# Replacements in a minibinder against a DinB family protein

The starting design is a three-helix, 75-residue minibinder that rests its first two helices on a DinB family protein from Planctomycetota. All structures and binding outcomes here are computed, and none has been checked by experiment.

Target sequence: MDPYQALVQEFDQEMANTRTVLARIPEDKLDWKVHPKSNTLRWVGSHLASIPQWVDLAFRTDSLDVAPVGGEPYKNPEAESVAAMLRIFDQNVETARGILSSVKADEFWKPWSLLRGGTVLFTMPRWQVVRTFVINHTIHHRGHLCVYLRLLDVPVPGMYGPSADDPG

Starting binder: SSSFFDADNPEDFMEDFIEMMLDMQDEYNEANNPSSADADRARRALIEFLRDMAQDYGIDDEEFEELLEEVLRRR

Folding the sequences together gives this model.
Amino acid sequence: MDPYQALVQEFDQEMANTRTVLARIPEDKLDWKVHPKSNTLRWVGSHLASIPQWVDLAFRTDSLDVAPVGGEPYKNPEAESVAAMLRIFDQNVETARGILSSVKADEFWKPWSLLRGGTVLFTMPRWQVVRTFVINHTIHHRGHLCVYLRLLDVPVPGMYGPSADDPG
Amino acid sequence: SSSFFDADNPEDFMEDFIEMMLDMQDEYNEANNPSSADADRARRALIEFLRDMAQDYGIDDEEFEELLEEVLRRR
């Protein structure tokens, strides 16, 4: 199998899984926190909705400076509602998937750099941006969201096989 | 002390993320062989990036320093 096709298939699976969990977020609990120092349920869901934007950054730029001299730092939006969260997620996924469908195989190997204040932090191939900052990052935060939903007694979808809430 | 339910908290994510980013920078440095001064500058900038990111996750500077120290101790 072409390694890029496998990565894109994994992207599709993980985004579909993420959407099902986002849709389960209870509207009346958006400001709930597992701990006073933790982020809100709104923040976690909004962060998950924004992560696919990194595909756009990885393939439409050669770099991102997260604190550019004289410019505005990057900031994730926070959604006002679950419906807004899903719209943001769907738009970002649609854009990302369009890019992944159209880029040539050699684009996945081209270097991409993360900078802070003009200093290169590291450079990696673009496929690694997708693997690390999109797929792995999504899975991690989705895991947190699933735990939070269980703490709120919300049924958790069976995306990794049968669960107590979804036998499968 | 831990929250009522201690699994998958932001500090665990941030600790793993710090380690991963330090590893990626180490790999970049091995491939590019920068001067000591350039490597030190890049490391400090990475730590500042990680600190800024930790604030987005509700991790204050004292907590961040503890996480960073823990990751560095294991390396």

Binder helix 1 runs from Phe13, against target His137, His140 and His141, to Tyr28, on the target strand around Phe122. Helix 2 sets Phe49 against target Val66, Leu114 and Leu121, and Tyr57 against Trp43 and His141. Each mutant is compared with its parent, the best design so far.

## Threonine in place of Gln25

Threonine in place of binder Gln25 is predicted to diminish binding sharply. The glutamine reaches from helix 1 to hydrogen-bond with the backbone of target Leu121. Threonine may be too short for this and is less suited to a helix, but the mutant cannot be placed reliably, so its contacts are unknown. Gln25 stays.

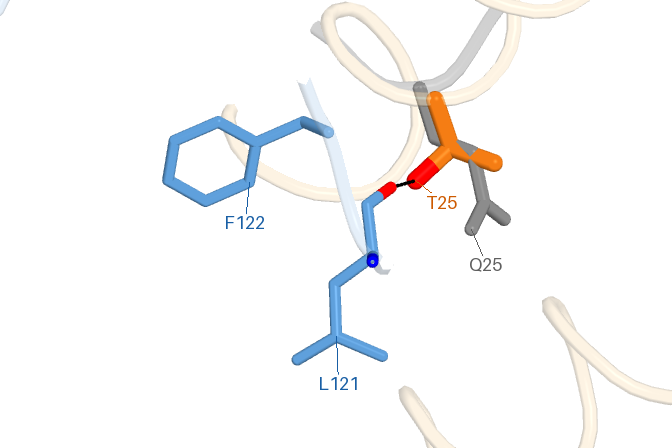
Threonine (orange) in place of binder Gln25 (gray), with target Leu121 and Phe122 (blue). These views use one predicted model apiece and draw its polar contacts as dashes; only those that persist from model to model count as bonds in the text.

## Serine in place of Asn9

With serine in place of binder Asn9, predicted binding is about the same. Either loop residue only grazes target His144. Binder Phe13 gains contact with that histidine, without evident benefit, and the parent is retained.

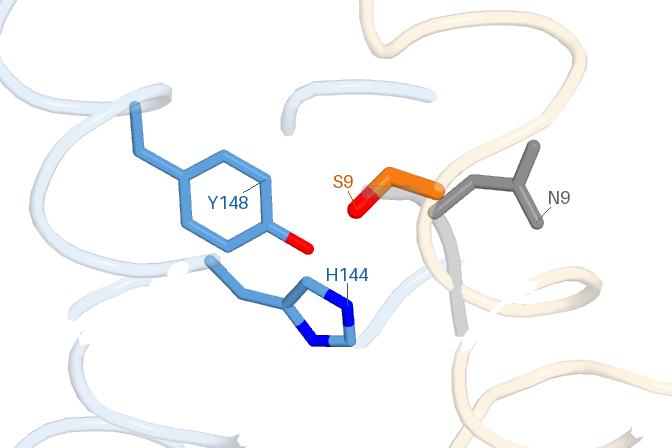
Serine in place of binder Asn9, with target His144 and Tyr148.

## Tyrosine in place of Phe13

Tyrosine in place of binder Phe13 makes little difference to predicted binding. The new side chain hydrogen-bonds to target His137 and still lies against His140, but leaves His141. Elsewhere, binder Asp56 meets target Trp43 and binder Asp60 forms a salt bridge with target Lys37, while binder Met24 loses target Phe133. Gains and losses may cancel, and the mutant is set aside.

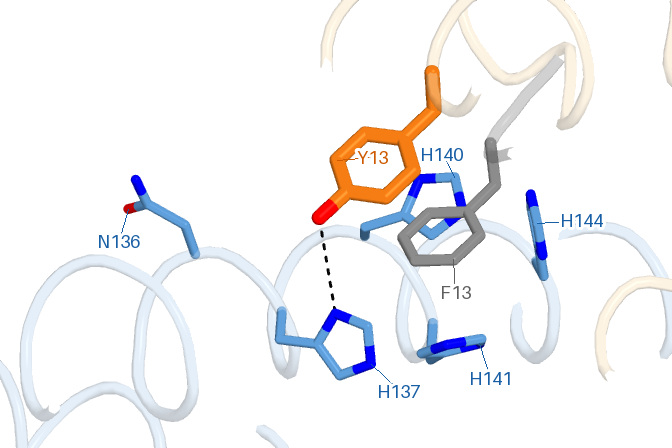
Tyrosine in place of binder Phe13, with target His137, His140 and His141.

## Histidine in place of Arg41

Histidine in place of binder Arg41, in helix 2, gives a comparable predicted binder. A glancing contact with target Thr119 becomes packing and a hydrogen bond, which perhaps only repays the cost of displacing water. The parent stands.

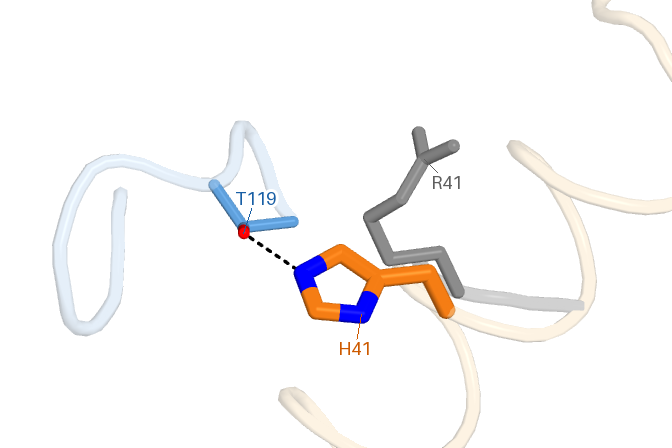
Histidine in place of binder Arg41, with target Thr119.

## Glutamate in place of Tyr28

The mutant with glutamate in place of binder Tyr28 is a poorer predicted binder. Tyrosine covers target Val120, Phe122 and Thr123; glutamate adds a hydrogen bond to the Thr123 backbone but gives up Val120. Along the same helix, binder Phe13 loses target His137 and His141, and binder Met24 loses target Phe133. A carboxylate seems a poor substitute for a ring on this largely nonpolar strand, and Tyr28 is kept.

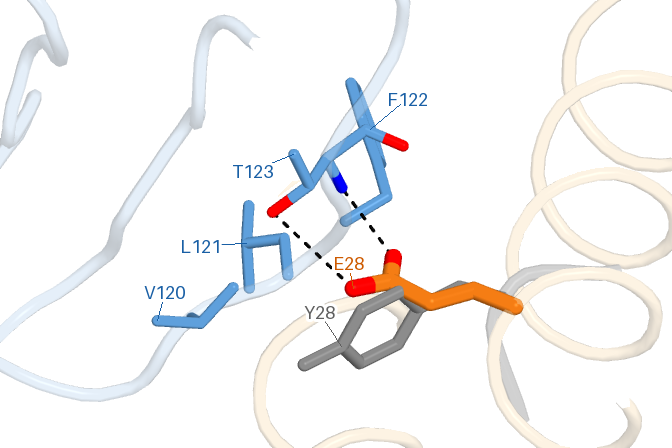
Glutamate in place of binder Tyr28, with target Val120, Phe122 and Thr123.

## Aspartate in place of Gly58

Aspartate in place of binder Gly58 is predicted to boost binding. The glycine, in the loop after helix 2, merely brushes target Lys37. Aspartate hydrogen-bonds to target Ser38, Asn39 and Tyr148, and to the Asn39 backbone. These hydroxyl and amide donors suit a carboxylate and probably anchor the loop.

The pose also shifts. Binder Pro10 gains target His144, and binder Phe17 gains Thr132 and His137, while binder Phe13, Met24 and Tyr57 lose target His141, Phe133 and Trp43, respectively. This mutant becomes the parent.

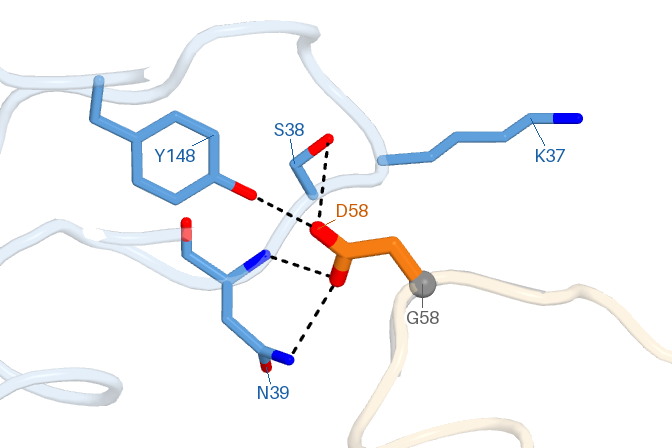
Aspartate in place of binder Gly58, with the old binder overlaid on the new pose and target Lys37, Ser38, Asn39 and Tyr148.

## Glutamate in place of Phe4

Predicted binding holds level with glutamate in place of binder Phe4. Neither residue makes lasting contact with the target from this N-terminal loop, and the replacement is dropped.

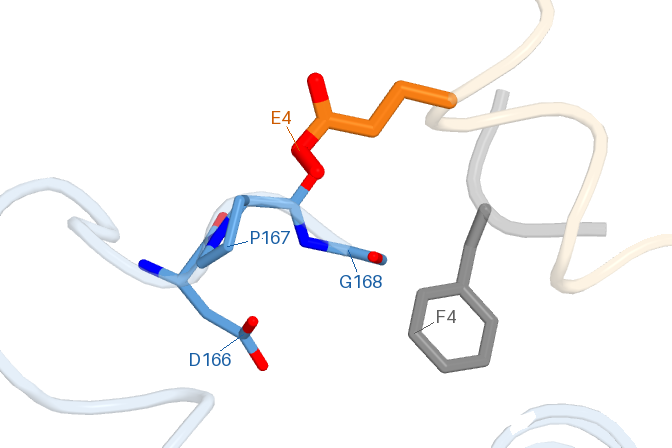
Glutamate in place of binder Phe4, with the old binder overlaid on the new pose and target Asp166, Pro167 and Gly168.

## Arginine in place of Asp8, isoleucine in place of Met24

Arginine in place of binder Asp8, together with isoleucine in place of Met24, leaves predicted binding much as it was. In the loop, Asp8 has no persistent contact in this parent, whereas arginine reaches target His140 and neighboring Ala7 meets target Gly143. In helix 1, isoleucine keeps the contacts with target Phe122 and Met124 but loses Gln128. The separate effects are unknown, and neither replacement is kept.

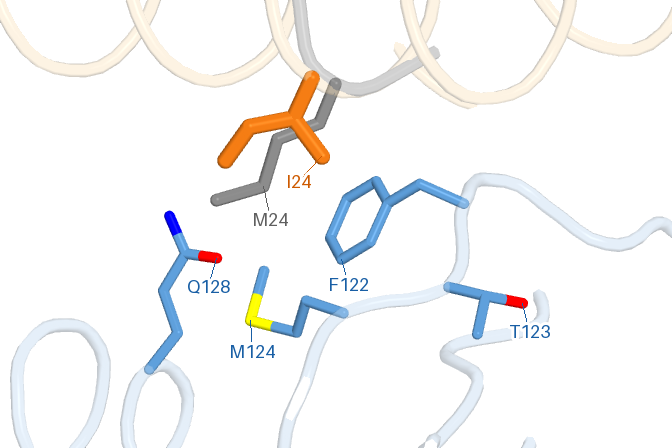
Isoleucine in place of binder Met24, with target Phe122, Met124 and Gln128.

## Tyrosine in place of Phe13, valine in place of Asn29

Predicted binding is stronger with tyrosine in place of binder Phe13 and valine in place of Asn29. Tyrosine preserves the packing against target His137 and His140 and adds a hydrogen bond to His137. Position 29, also in helix 1, stays off the interface.

Tyrosine alone made little difference before Asp58 arrived, so the gain could reflect the shifted pose, an indirect effect of valine, or the combination. Both replacements enter the parent.

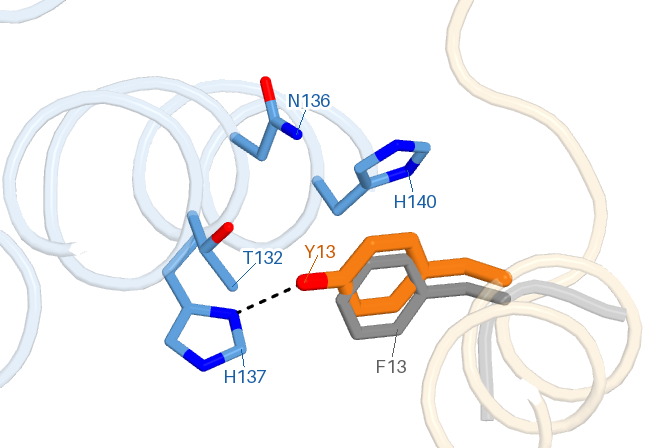
Tyrosine in place of binder Phe13, with target Thr132, Asn136, His137 and His140.

## Aspartate in place of Tyr57

Aspartate in place of binder Tyr57 yields a better predicted binder. At the end of helix 2, tyrosine hydrogen-bonds to target His137 and His141 and lies against His140 and His141. Aspartate engages only His140, through packing and a hydrogen bond.

Binder Met20 and Met21 pick up target Thr132 and Phe133, respectively, and binder Asp58 recovers its hydrogen bond to target Ser38, while binder Met53 loses target His137. A compact acceptor may suit the histidine and let helix 1 settle more closely. Asp57 is carried forward.

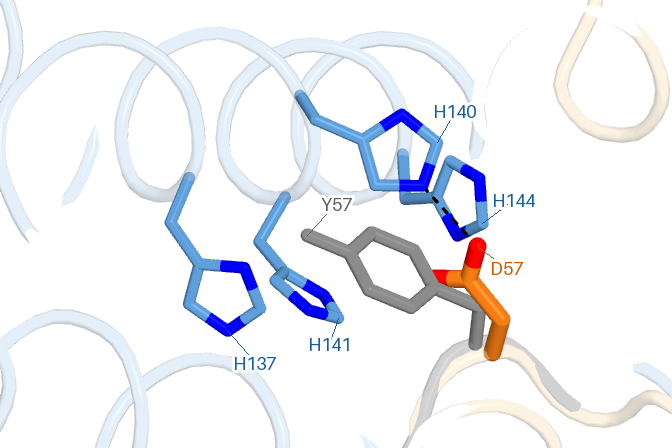
Aspartate in place of binder Tyr57, with target His137, His140 and His141.

## Leucine in place of Glu15

Leucine in place of binder Glu15 has no clear effect on predicted binding. This helix 1 position does not engage the target with either side chain, and Glu15 remains.

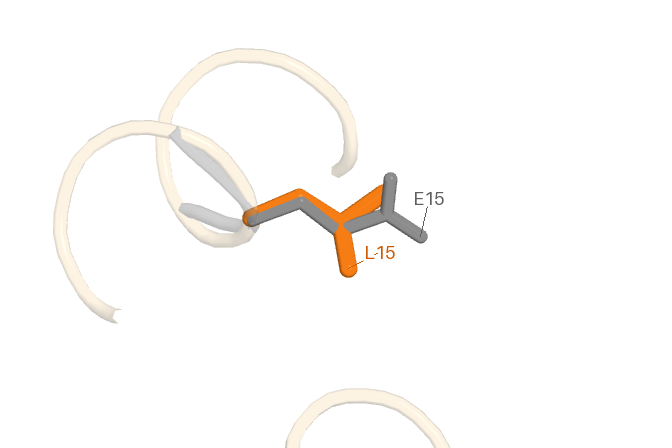
Leucine in place of binder Glu15, with no target residue near enough to draw.

## Leucine in place of Asp6

With leucine in place of binder Asp6, predicted binding roughly matches the parent's. Neither loop residue holds a target contact. Binder Met20 slips off target Thr132 at no apparent cost, and the mutant is not adopted.

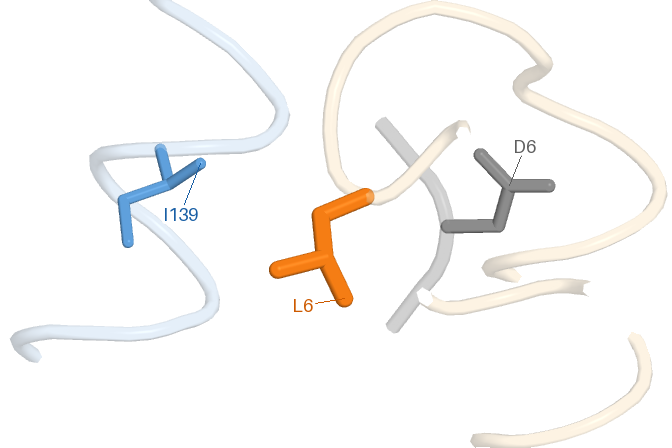
Leucine in place of binder Asp6, with target Ile139.

## Serine in place of Asn9, in the current parent

Serine in place of binder Asn9 again leaves predicted binding essentially unchanged. In this parent neither residue keeps in touch with the target, and Asn9 stays.

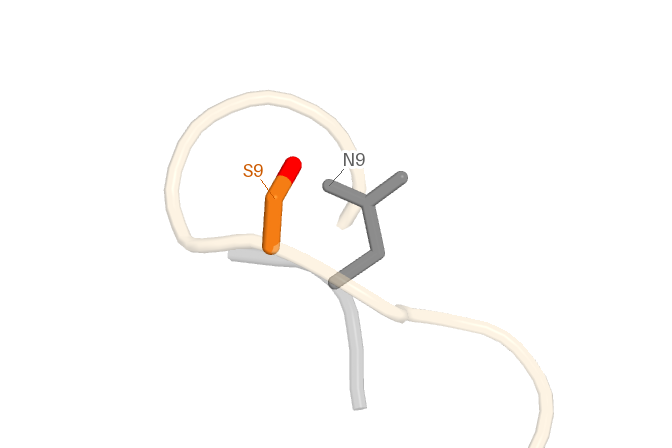
Serine in place of binder Asn9, with no target residue in drawing range.

## Alanine in place of Arg73

Alanine in place of binder Arg73 is about neutral for predicted binding. This helix 3 site lies off the interface before and after, which likely makes its charge dispensable. The parent is retained.

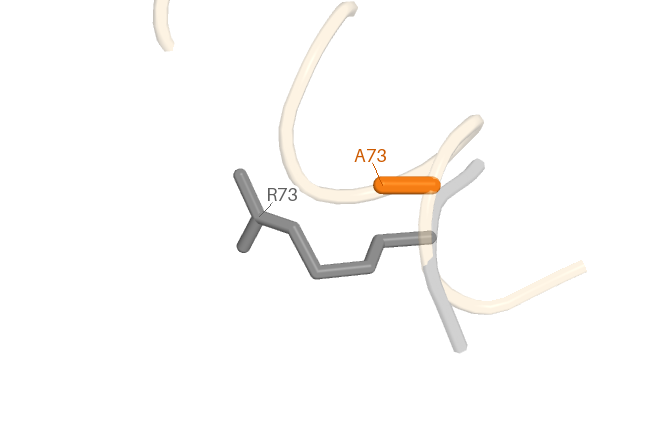
Alanine in place of binder Arg73, with no target residue close enough to show.

## Alanine in place of Phe5

Predicted binding hardly moves with alanine in place of binder Phe5. Removing the ring from this loop costs only a faint contact with target Asn136. The replacement is not kept.

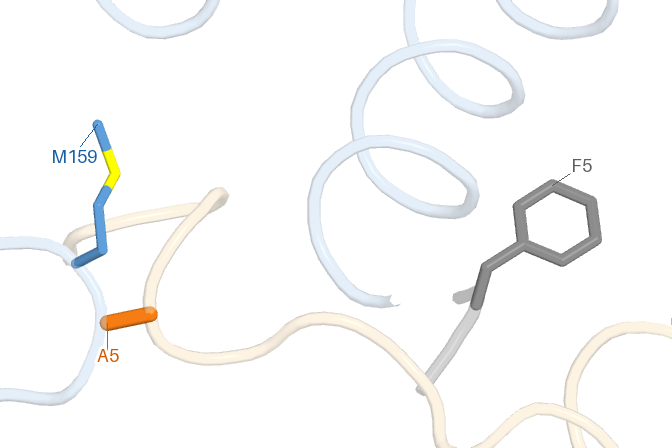
Alanine in place of binder Phe5, with the old binder overlaid on the new pose and target Met159.

## Serine in place of Arg41

Serine in place of binder Arg41 gives a similar predicted binder. Both residues only skim target Thr119. Since histidine also made little difference, this position appears tolerant. Arg41 remains.

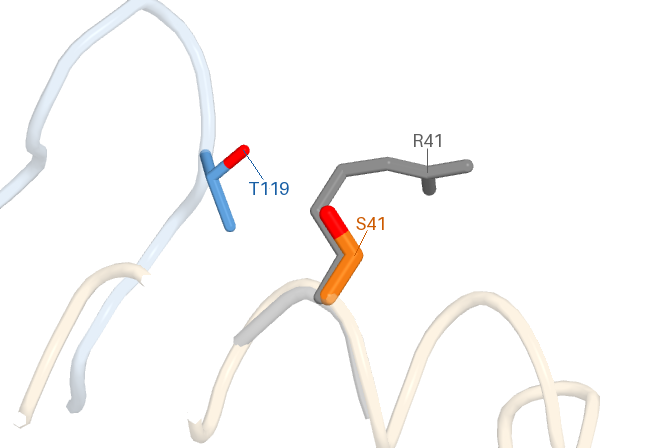
Serine in place of binder Arg41, with target Thr119.

## The final design and what the target wants

The best design carries Tyr13, Val29, Asp57 and Asp58, and its predicted binding is far stronger than that of the start, with a confidently modelled interface.

Final binder: SSSFFDADNPEDYMEDFIEMMLDMQDEYVEANNPSSADADRARRALIEFLRDMAQDDDIDDEEFEELLEEVLRRR

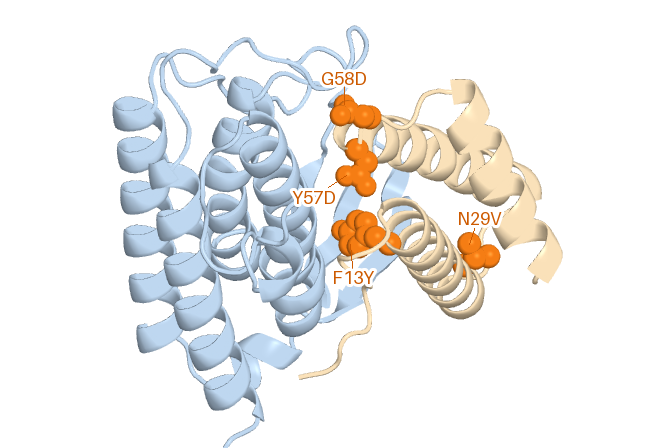
The final complex, with the target pale blue, the binder pale orange and side chains that differ from the start as orange spheres.

The predictions favor a nonpolar center with polar anchors around it. Binder Phe17, Met20, Met21, Met24, Leu46 and Phe49 cover the target surface around Leu121, Phe122, Thr132 and Phe133, and binder Asp52 forms a salt bridge with target Arg116, although none of these is tested alone. Along the target strand, the predictions favor glutamine at binder position 25, to reach the Leu121 backbone, and an aromatic ring at 28.

At the polar end, they favor aspartate at binder position 58, facing target Ser38, Asn39 and Tyr148, and at 57, facing His140. An aromatic residue at binder position 13 fits against the target histidines, with tyrosine showing a gain only alongside Val29 in the Asp58 background.

Replacements in the binder's N-terminal loop and at positions 15, 41 and 73 offer little predicted benefit. The changes to avoid, by these predictions, are shortening Gln25 to threonine and trading the Tyr28 ring for glutamate.